# A nanobody against a bacterial PIG-L family deacetylase

Target, a bacterial PIG-L family deacetylase: MVAAHPDDEVLGCGGTMARLAEEGHDVHVLILAEGLTSREIKRDRESKLSELNSLSNDANKANLSLGVKTVELYDFPDNRMDSIDRLDVIKVVERKIDVIGPSVIFTHFGNDLNVDHRITNDAVVTACRVYPNQVVEELFFFEVASSTEWQISPNFGSFQPNVYYKLSLQQMEKKKNALSIYESEMRPFPHARSIEAIEALGKWRGANIGYSFAEAFVVGRLIR

Starting nanobody, numbered sequentially along the chain: QVQLQESGGGLVQAGGSLRLSCAKSGRGFIPSVMGWFRQAPGKEREFVAAIYWFSGRTNYADSVKGRFTILRDKGMNTAYLQMNSLEPEDTAVYYCAAREGLTVTVGQDFFWGQGTQVTVSS

The predicted pose of the binder on its target:
């Protein structure tokens, strides 16, 4: 899993991560940008450090509750990843691929309102370019509520899912519980980041394929 | 393999200045944090300063705030520790440290340099 911000991984893939972990897969999460620091630009470094440590603890607790094996966070500037050399982002993703050796990667859908989500998609796609010894065989793109669906550009394809991971009730509950750990990032209904809206999305994606719950993805590439 | 190479240590009079450098080498290693720890004889290793590699945010131990400044040069893959107004209590072996992404679940192992001696005479 490669996500731009803390909680994006749960919003996009929380149920699927829980399912894959229950099925005995090693699930690893890479989060590139620090989600709270962009709001606290002032002075007290101790305060900012404390907030970062709290968010890294929330990320760890949320992903541990889903059965994720490791969570790794980098400090790219939140909502300012376009101020960073694209090569730096690509190298971090390439390093993680080298260390983990994943056959499957999930990341953001590329046509997304958030600049950091677009840069993350671009970096992952670039890091997965076909060359000798590339290990990644499956590449999937997830949606993030309050971001992916807010992109209205007519010149780029919308999120048109063609892969669905069915979720049990227990897996959907694990997703909701993990989001509740990220309390500071959640909003009350009718906001798209509400527990109610996220559950409705899970039911809607399930209904797309005749099941109670699902998470939906776009296929980037499959090698078989 | 990742290697951290410290330089700039030595002997200095109280009130003087030194600048430590730590160059990262090794294929593929991308730091998230680089920093400095120190160990005086008979004491435990203590945190001195750290810099977050991409954001540039810094953190300092209270004992060095206002006297020490940590900097990084991404192009040179190097972190610097500017040490001003040195006191005899700053005498220690200074270790450069770096880690990749922040993680809590796996345990955080810093990659360590060999250390450089800083001695502050009165």
């Amino acid at each position: 899993m490669v996500a731009a911000h803390p909680d994006d991984e749960v919003l996009g893939c929380g149920g699927t991560m829980a399912r894959l972990a229950e099925e005995g897969h090693d699930v690893h999460v890479l989060i590139l940008a620090e989600g709270l620091t962009s709001r606290e630009i002032k002075r007290d470094r101790e305060s900012k450090l404390s907030e970062l440590n709290s968010l890294s603890n929330d990320a760890n607790k949320a992903n541990l509750s889903l059965g994720v094996k490791t969570v790794e966070l980098y400090d790219f500037p939140d909502n300012r990843m376009d101020s960073i050399d694209r090569l730096d982002v690509i190298k971090v993703v390439e390093r993680k691929i080298d260390v983990i050796g994943p056959s499957v990667i999930f990341t953001h859908f590329g046509n997304d309102l958030n600049v950091d989500h677009r840069i993350t998609n671009d970096a992952v796609v670039t890091a997965c370019r076909v060359y000798p010894n590339q290990v990644v065989e499956e590449l999937f793109f997830f949606e993030v509520a309050s971001s992916t669906e807010w992109q209205i550009s007519p010149n780029f394809g919308s999120f048109q899912p063609n892969v669905y991971y069915k979720l049990s009730l227990q897996q959907m509950e694990k997703k909701k519980n993990a989001l509740s750990i990220y309390e500071s990032e959640m909003r009350p209904f009718p906001h798209a980041r509400s527990i109610e809206a996220i559950e409705a999305l899970g039911k809607w994606r399930g209904a797309n394929i005749g099941y109670s719950f699902a998470e939906a993805f776009v296929v980037g590439r499959l090698i078989r | 393999q990742v290697q951290l190479q410290e330089s700039g240590g030595g002997l200095v009079q109280a009130g003087g200045s030194l600048r430590l450098s730590c160059a990262k080498s090794g294929r593929g290693f991308i730091p998230s944090v680089m920093g400095w720890f120190r160990q005086a004889p008979g004491k435990e290793r203590e945190f001195v300063a750290a810099i977050y590699w991409f954001s540039g945010r810094t953190n300092y131990a209270d004992s060095v705030k206002g006297r020490f400044t940590i900097l990084r040069d991404k192009g040179m893959n190097t972190a610097y520790l500017q040490m001003n107004s040195l006191e005899p209590e700053d005498t220690a072996v200074y270790y450069c440290a770096a880690r990749e992404g922040l993680t809590v679940t796996v345990g955080q192992d810093f990659f360590w340099g060999q250390g450089t001696q800083v001695t502050v005479s009165s």

All complexes described here are modeled, and the binding outcomes are predicted from them rather than measured.

## The CDR loops at target Glu72 to Asp75

The first design combines Ser32Arg in CDR1, Tyr52Trp in CDR2, and Gly101Ile and Thr105Asp in CDR3, and is expected to hurt binding greatly. In the starting nanobody, which remains the template, Ser32 lies against target Tyr74, Tyr52 against target Leu49, Leu52 and Asp75, and the Gly101 backbone hydrogen-bonds to target Glu72 and Tyr74. Binder Thr105 has no consistent partner. The variant cannot be placed reliably, perhaps because of added bulk, and no single swap can be blamed.

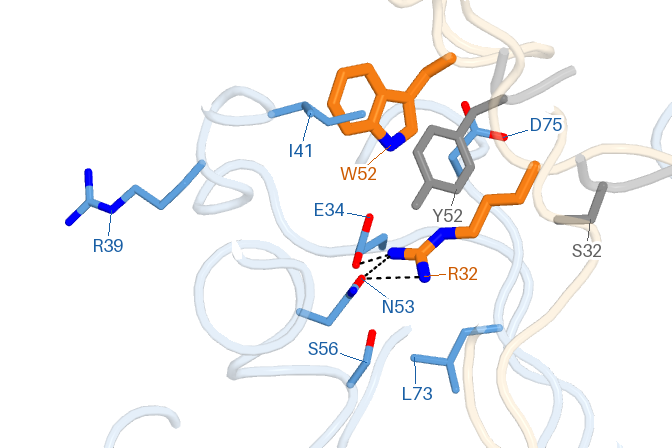
Ser32Arg and Tyr52Trp, with old side chains in gray, new ones in orange, and target residues including Leu73 and Asp75 in blue. Each close-up shows one of several predicted models, with close polar atoms joined by dashes; the text follows the consensus of the predictions, so the two can differ.

Pairing Arg57Thr in CDR2 with Gly101Pro is also expected to hurt badly. Threonine cannot reproduce the arginine's salt bridge to target Glu34, while proline restricts the backbone and removes its amide hydrogen beside target Glu72 and Tyr74. Either could explain why no convincing complex emerges.

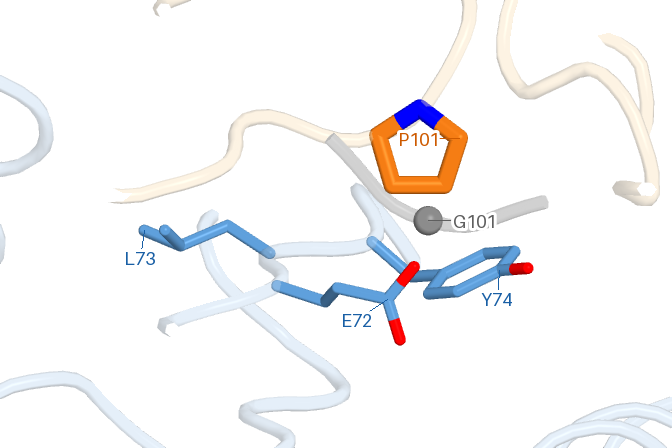
Gly101Pro beside target Glu72, Leu73 and Tyr74.

## CDR2 and target Asp75

Together, Tyr52His and Gly56Leu are expected to help, and both enter the template. Histidine trades the tyrosine's broad packing for a hydrogen bond to target Asp75, while the leucine, replacing a glycine that grazes Asp75, finds no lasting partner. Binder Lys74, in the framework, gains a salt bridge to target Asp85. A smaller residue at 52 may suit this site, though the two swaps are not separated.

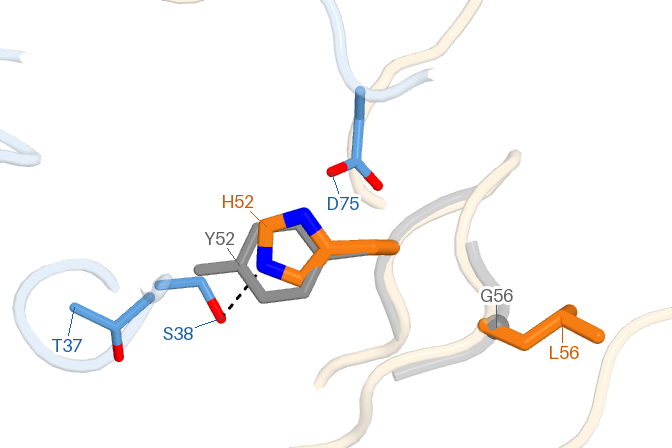
Tyr52His and Gly56Leu near target Thr37, Ser38 and Asp75, with the old binder superimposed on the new pose.

His52Gly alone is expected to help further and is carried forward. The hydrogen bond to target Asp75 gives way to a glancing contact, and binder Thr103 gains packing against target Glu72. That bond thus appears dispensable, and removing the side chain may give neighboring loops room to settle.

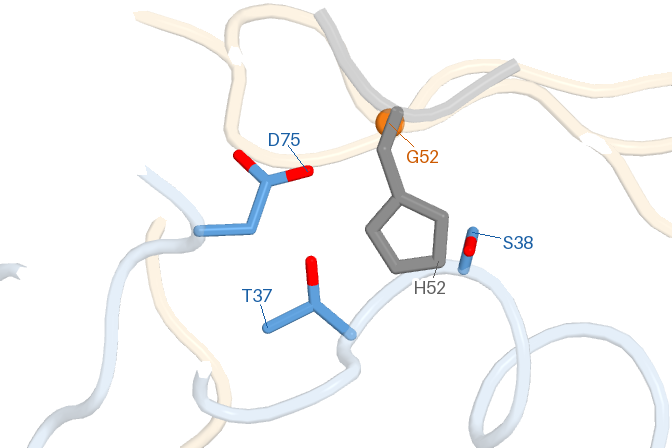
His52Gly with target Thr37, Ser38 and Asp75.

## CDR3 along the target strand at Leu73

Leu102Phe is expected to make little difference, so the template keeps leucine. The ring meets target Ser50 and Ser56 in place of the leucine's contact with Glu40, and the main-chain hydrogen bond to target Leu73 persists. Either hydrophobic side chain seems able to support this backbone pairing.

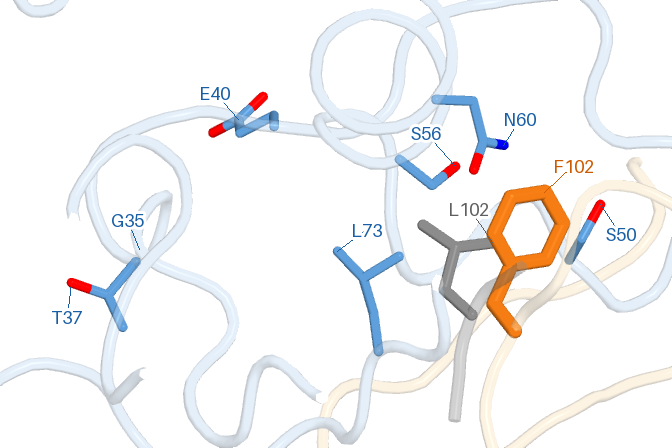
Leu102Phe among target Glu40, Ser50, Ser56 and Leu73.

A design carrying Arg57His, Gly101Phe, Thr103Ser and Val104Thr is expected to help and becomes the template. The binder shifts, and its Phe101 covers target Leu30, Glu72, Leu73 and Tyr74, where glycine offered backbone hydrogen bonds. Position 103 leaves target Glu72 to hydrogen-bond with Asn60 and the Leu73 backbone. Binder His57 rests on target Glu34, whereas the arginine only skimmed Ser38. Position 104 gives up packing against target Leu52, Ser56 and Asn60. Aromatic burial and added strand pairing plausibly outweigh that loss, although the gain belongs to all four swaps jointly.

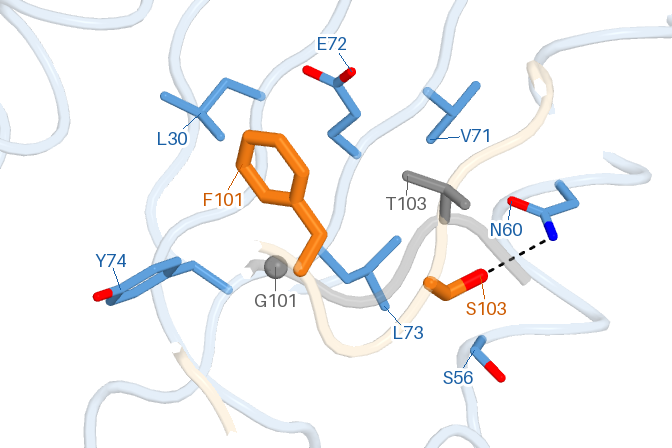
Gly101Phe and Thr103Ser with target Leu30, Asn60 and Val71 to Tyr74.

On its own, Leu102Asn is expected to hurt severely. The template's leucine now sits among target Leu52, Asn53, Tyr74 and Asp75 while pairing with the Leu73 backbone. With asparagine, no dependable binding arrangement is found. Since the two side chains are similar in size, the likely cost is putting a polar amide where nonpolar packing is needed.

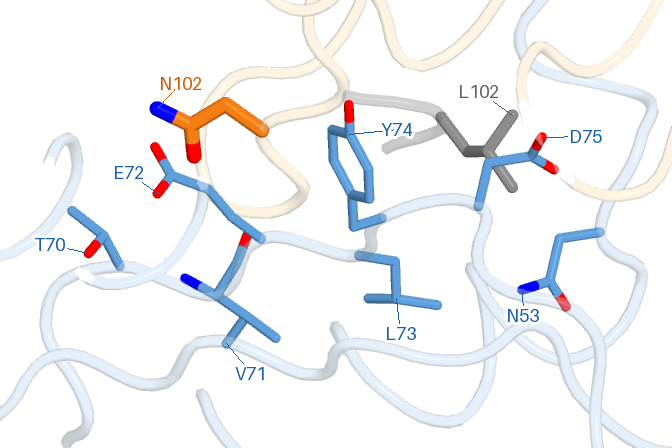
Leu102Asn overlaid on the earlier design's pose, near target Asn53, Leu73, Tyr74 and Asp75.

## Target Tyr74 and its surroundings

The CDR1 swap Ile30Leu is expected neither to help nor to hurt, and is not retained. Leucine preserves the backbone hydrogen bond to target Tyr74 and the contact with Lys91, and also reaches Asp88. Elsewhere, binder His57 loses contact with target Glu34. Both aliphatic shapes appear acceptable at position 30.

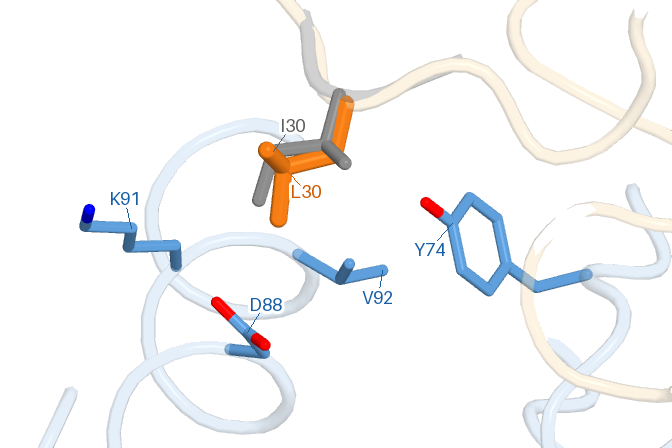
Binder Ile30Leu with target Tyr74, Asp88, Lys91 and Val92.

Combining His57Ser, Arg99Glu, Phe101Pro and Leu102Ile is expected to hurt greatly. As the binder shifts, position 57 moves from target Glu34 to Leu36, and position 99 hydrogen-bonds to target Ser50 instead of resting against it. Proline misses target Leu30 and Leu73, while isoleucine keeps the backbone pairing but loses target Asn53, Tyr74 and Asp75. Poorer CDR3 packing is a plausible cause.

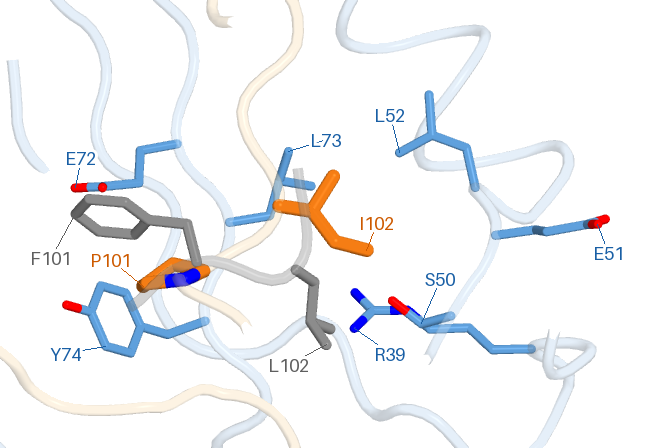
Phe101Pro and Leu102Ile near target Leu52, Glu72, Leu73 and Tyr74.

Ile30Asn, Trp53Lys, Ser103Tyr and Thr104Lys, taken together, are likewise expected to hurt badly. Binder positions 30, 53 and 103 keep their backbone hydrogen bonds, the tyrosine lies against target Ser56 and Asn60, and the new Lys104 forms a salt bridge with target Glu72. Losses include packing on target Lys91 and Leu49 and the salt bridge to target Asp85. These mixed changes do not readily explain so large a decline.

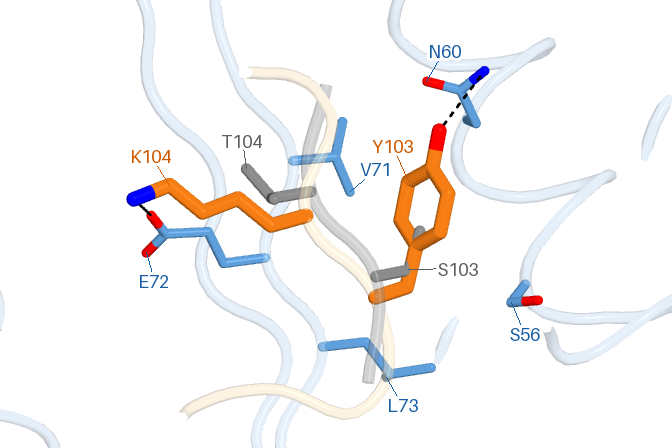
Ser103Tyr and Thr104Lys beside target Ser56, Asn60 and Glu72.

His57Arg with Phe101Ser is expected to hurt severely. Arginine adds a salt bridge to target Glu34, and serine hydrogen-bonds to the target Leu73 backbone, but the ring's packing against target Leu30, Leu73 and Tyr74 disappears. The polar gains apparently cannot replace that buried surface.

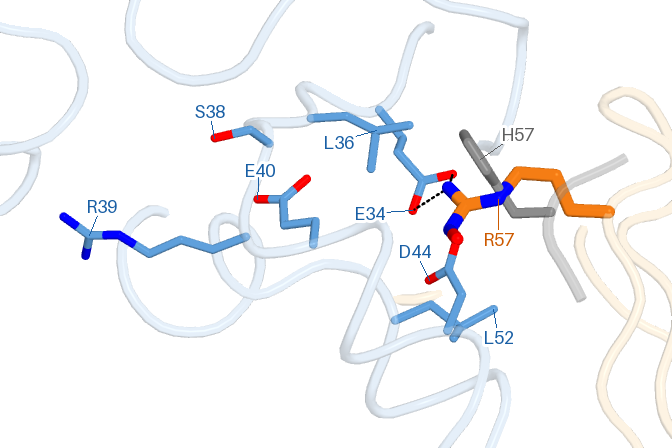
His57Arg with target Glu34, Leu36, Ser38 and neighboring residues.

In CDR1, the pair Pro31Ile and Ser32Asn is expected to hurt greatly. Isoleucine loses the proline's light touch on target Tyr74. Asparagine keeps the serine's packing on target Tyr74 and Asp75 and adds hydrogen bonds to the target backbone. Nearby, however, binder Phe29 leaves target Arg95 and binder Ile30 loses its bond to Tyr74, suggesting that the original pair holds the loop in a useful shape.

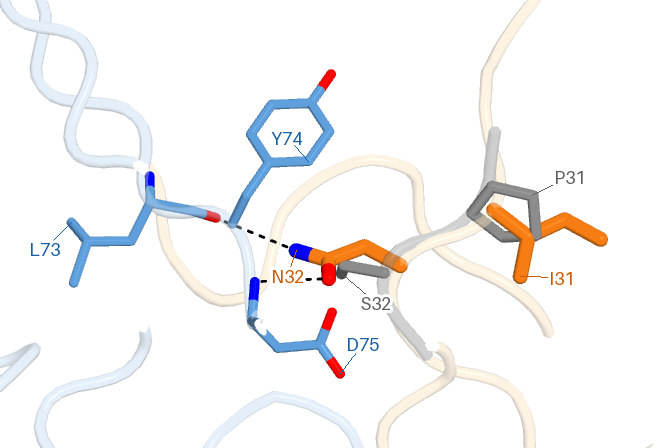
Pro31Ile and Ser32Asn next to target Leu73, Tyr74 and Asp75.

## CDR3 near target Leu30 and Leu52

The single swap Phe101His is expected to hurt. Histidine still lies against target Glu72 and Tyr74, and adds a hydrogen bond to Glu72, but no longer reaches target Leu30 or Leu73. This isolated change suggests that the leucine patch favors phenylalanine over a smaller, more polar ring.

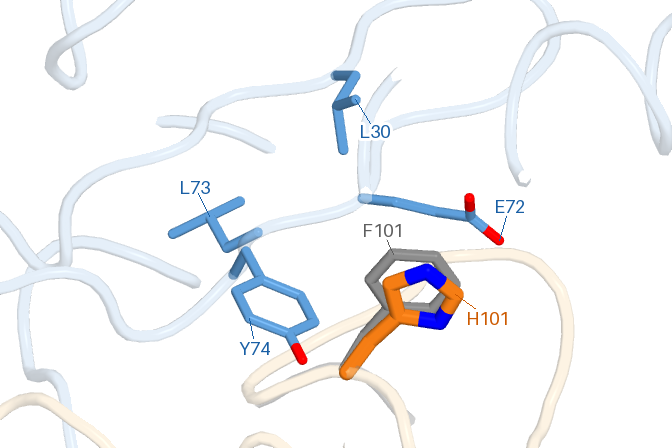
Phe101His with target Leu30, Glu72, Leu73 and Tyr74.

When Phe101Ser accompanies Leu102Ile, the change is again expected to hurt. Of the ring's target partners, serine keeps only Tyr74, and isoleucine loses target Leu52 while preserving the backbone pairing. Binder Glu100 gains a hydrogen bond to target Tyr74 and a salt bridge to Lys96, which may cushion the loss of packing.

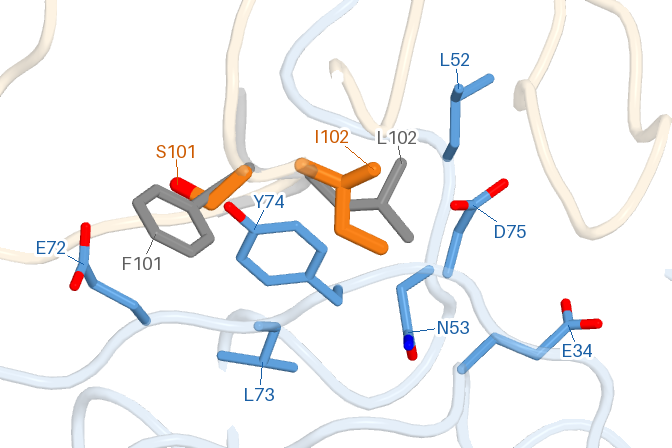
Phe101Ser and Leu102Ile among target Leu52, Asn53 and Glu72 to Asp75.

The combination of His57Arg, Phe101Pro, Leu102Ile and Phe110Pro is expected to hurt badly. The binder shifts, and arginine leaves target Glu34 to brush Thr37 and Ser38. Its Pro101 lacks the ring's contacts with target Leu30 and Leu73, its Ile102 turns from target Asn53, Tyr74 and Asp75 toward Leu36 and Leu73, and position 110 stays against target Leu49. Disturbed packing at 101 and 102 may again contribute.

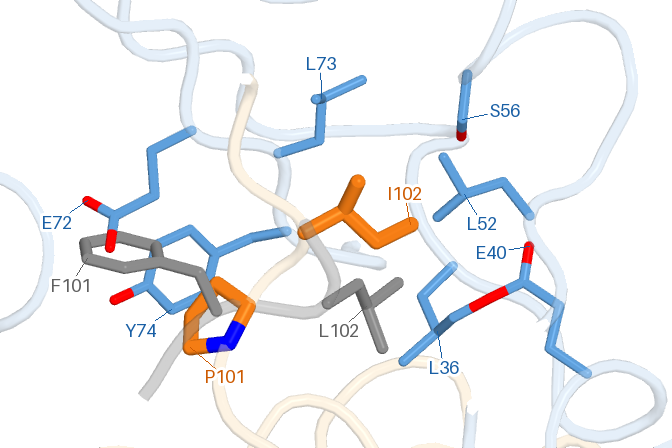
Phe101Pro and Leu102Ile with target Leu36, Leu52 and Glu72 to Tyr74.

## The whole interface

The best design carries Tyr52Gly, Gly56Leu, Arg57His, Gly101Phe, Thr103Ser and Val104Thr. Together these are expected to help greatly relative to the start, although the modeled interface is only moderately certain.

Its sequence: QVQLQESGGGLVQAGGSLRLSCAKSGRGFIPSVMGWFRQAPGKEREFVAAIGWFSLHTNYADSVKGRFTILRDKGMNTAYLQMNSLEPEDTAVYYCAAREFLSTTVGQDFFWGQGTQVTVSS

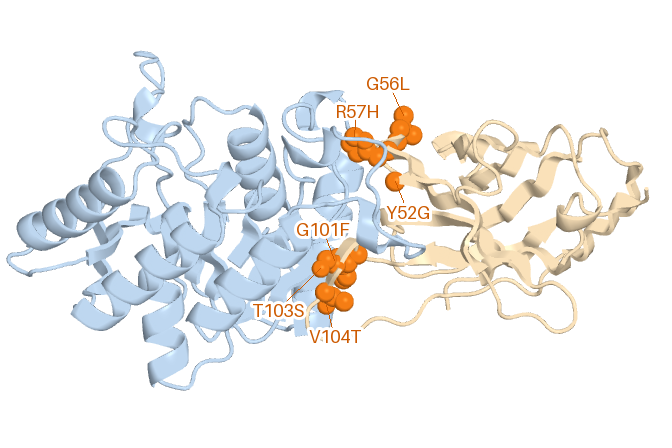
The final complex, with the target pale blue, the binder pale orange, and side chains that differ from the start as orange spheres.

The predictions favor a CDR3 that pairs its backbone with target Val71 and Leu73, with phenylalanine at binder position 101 reaching target Leu30 and a hydrophobic residue such as leucine at 102. In CDR2 they favor glycine at 52, with residues 53 to 55 hydrogen-bonding to target Asp75. Binder Leu56, His57, Ser103 and Thr104 are supported only as parts of combinations. At the edges, the favored binder keeps isoleucine or leucine at 30, the Pro31–Ser32 pair, and salt bridges from Lys74 to target Asp85 and Asp88 and from Glu100 to target Arg95.

The predictions disfavor histidine at 101, asparagine at 102, and every tested combination placing proline, serine or isoleucine at 101. Extra hydrogen bonds or salt bridges are not expected to make up for lost nonpolar packing at these two positions.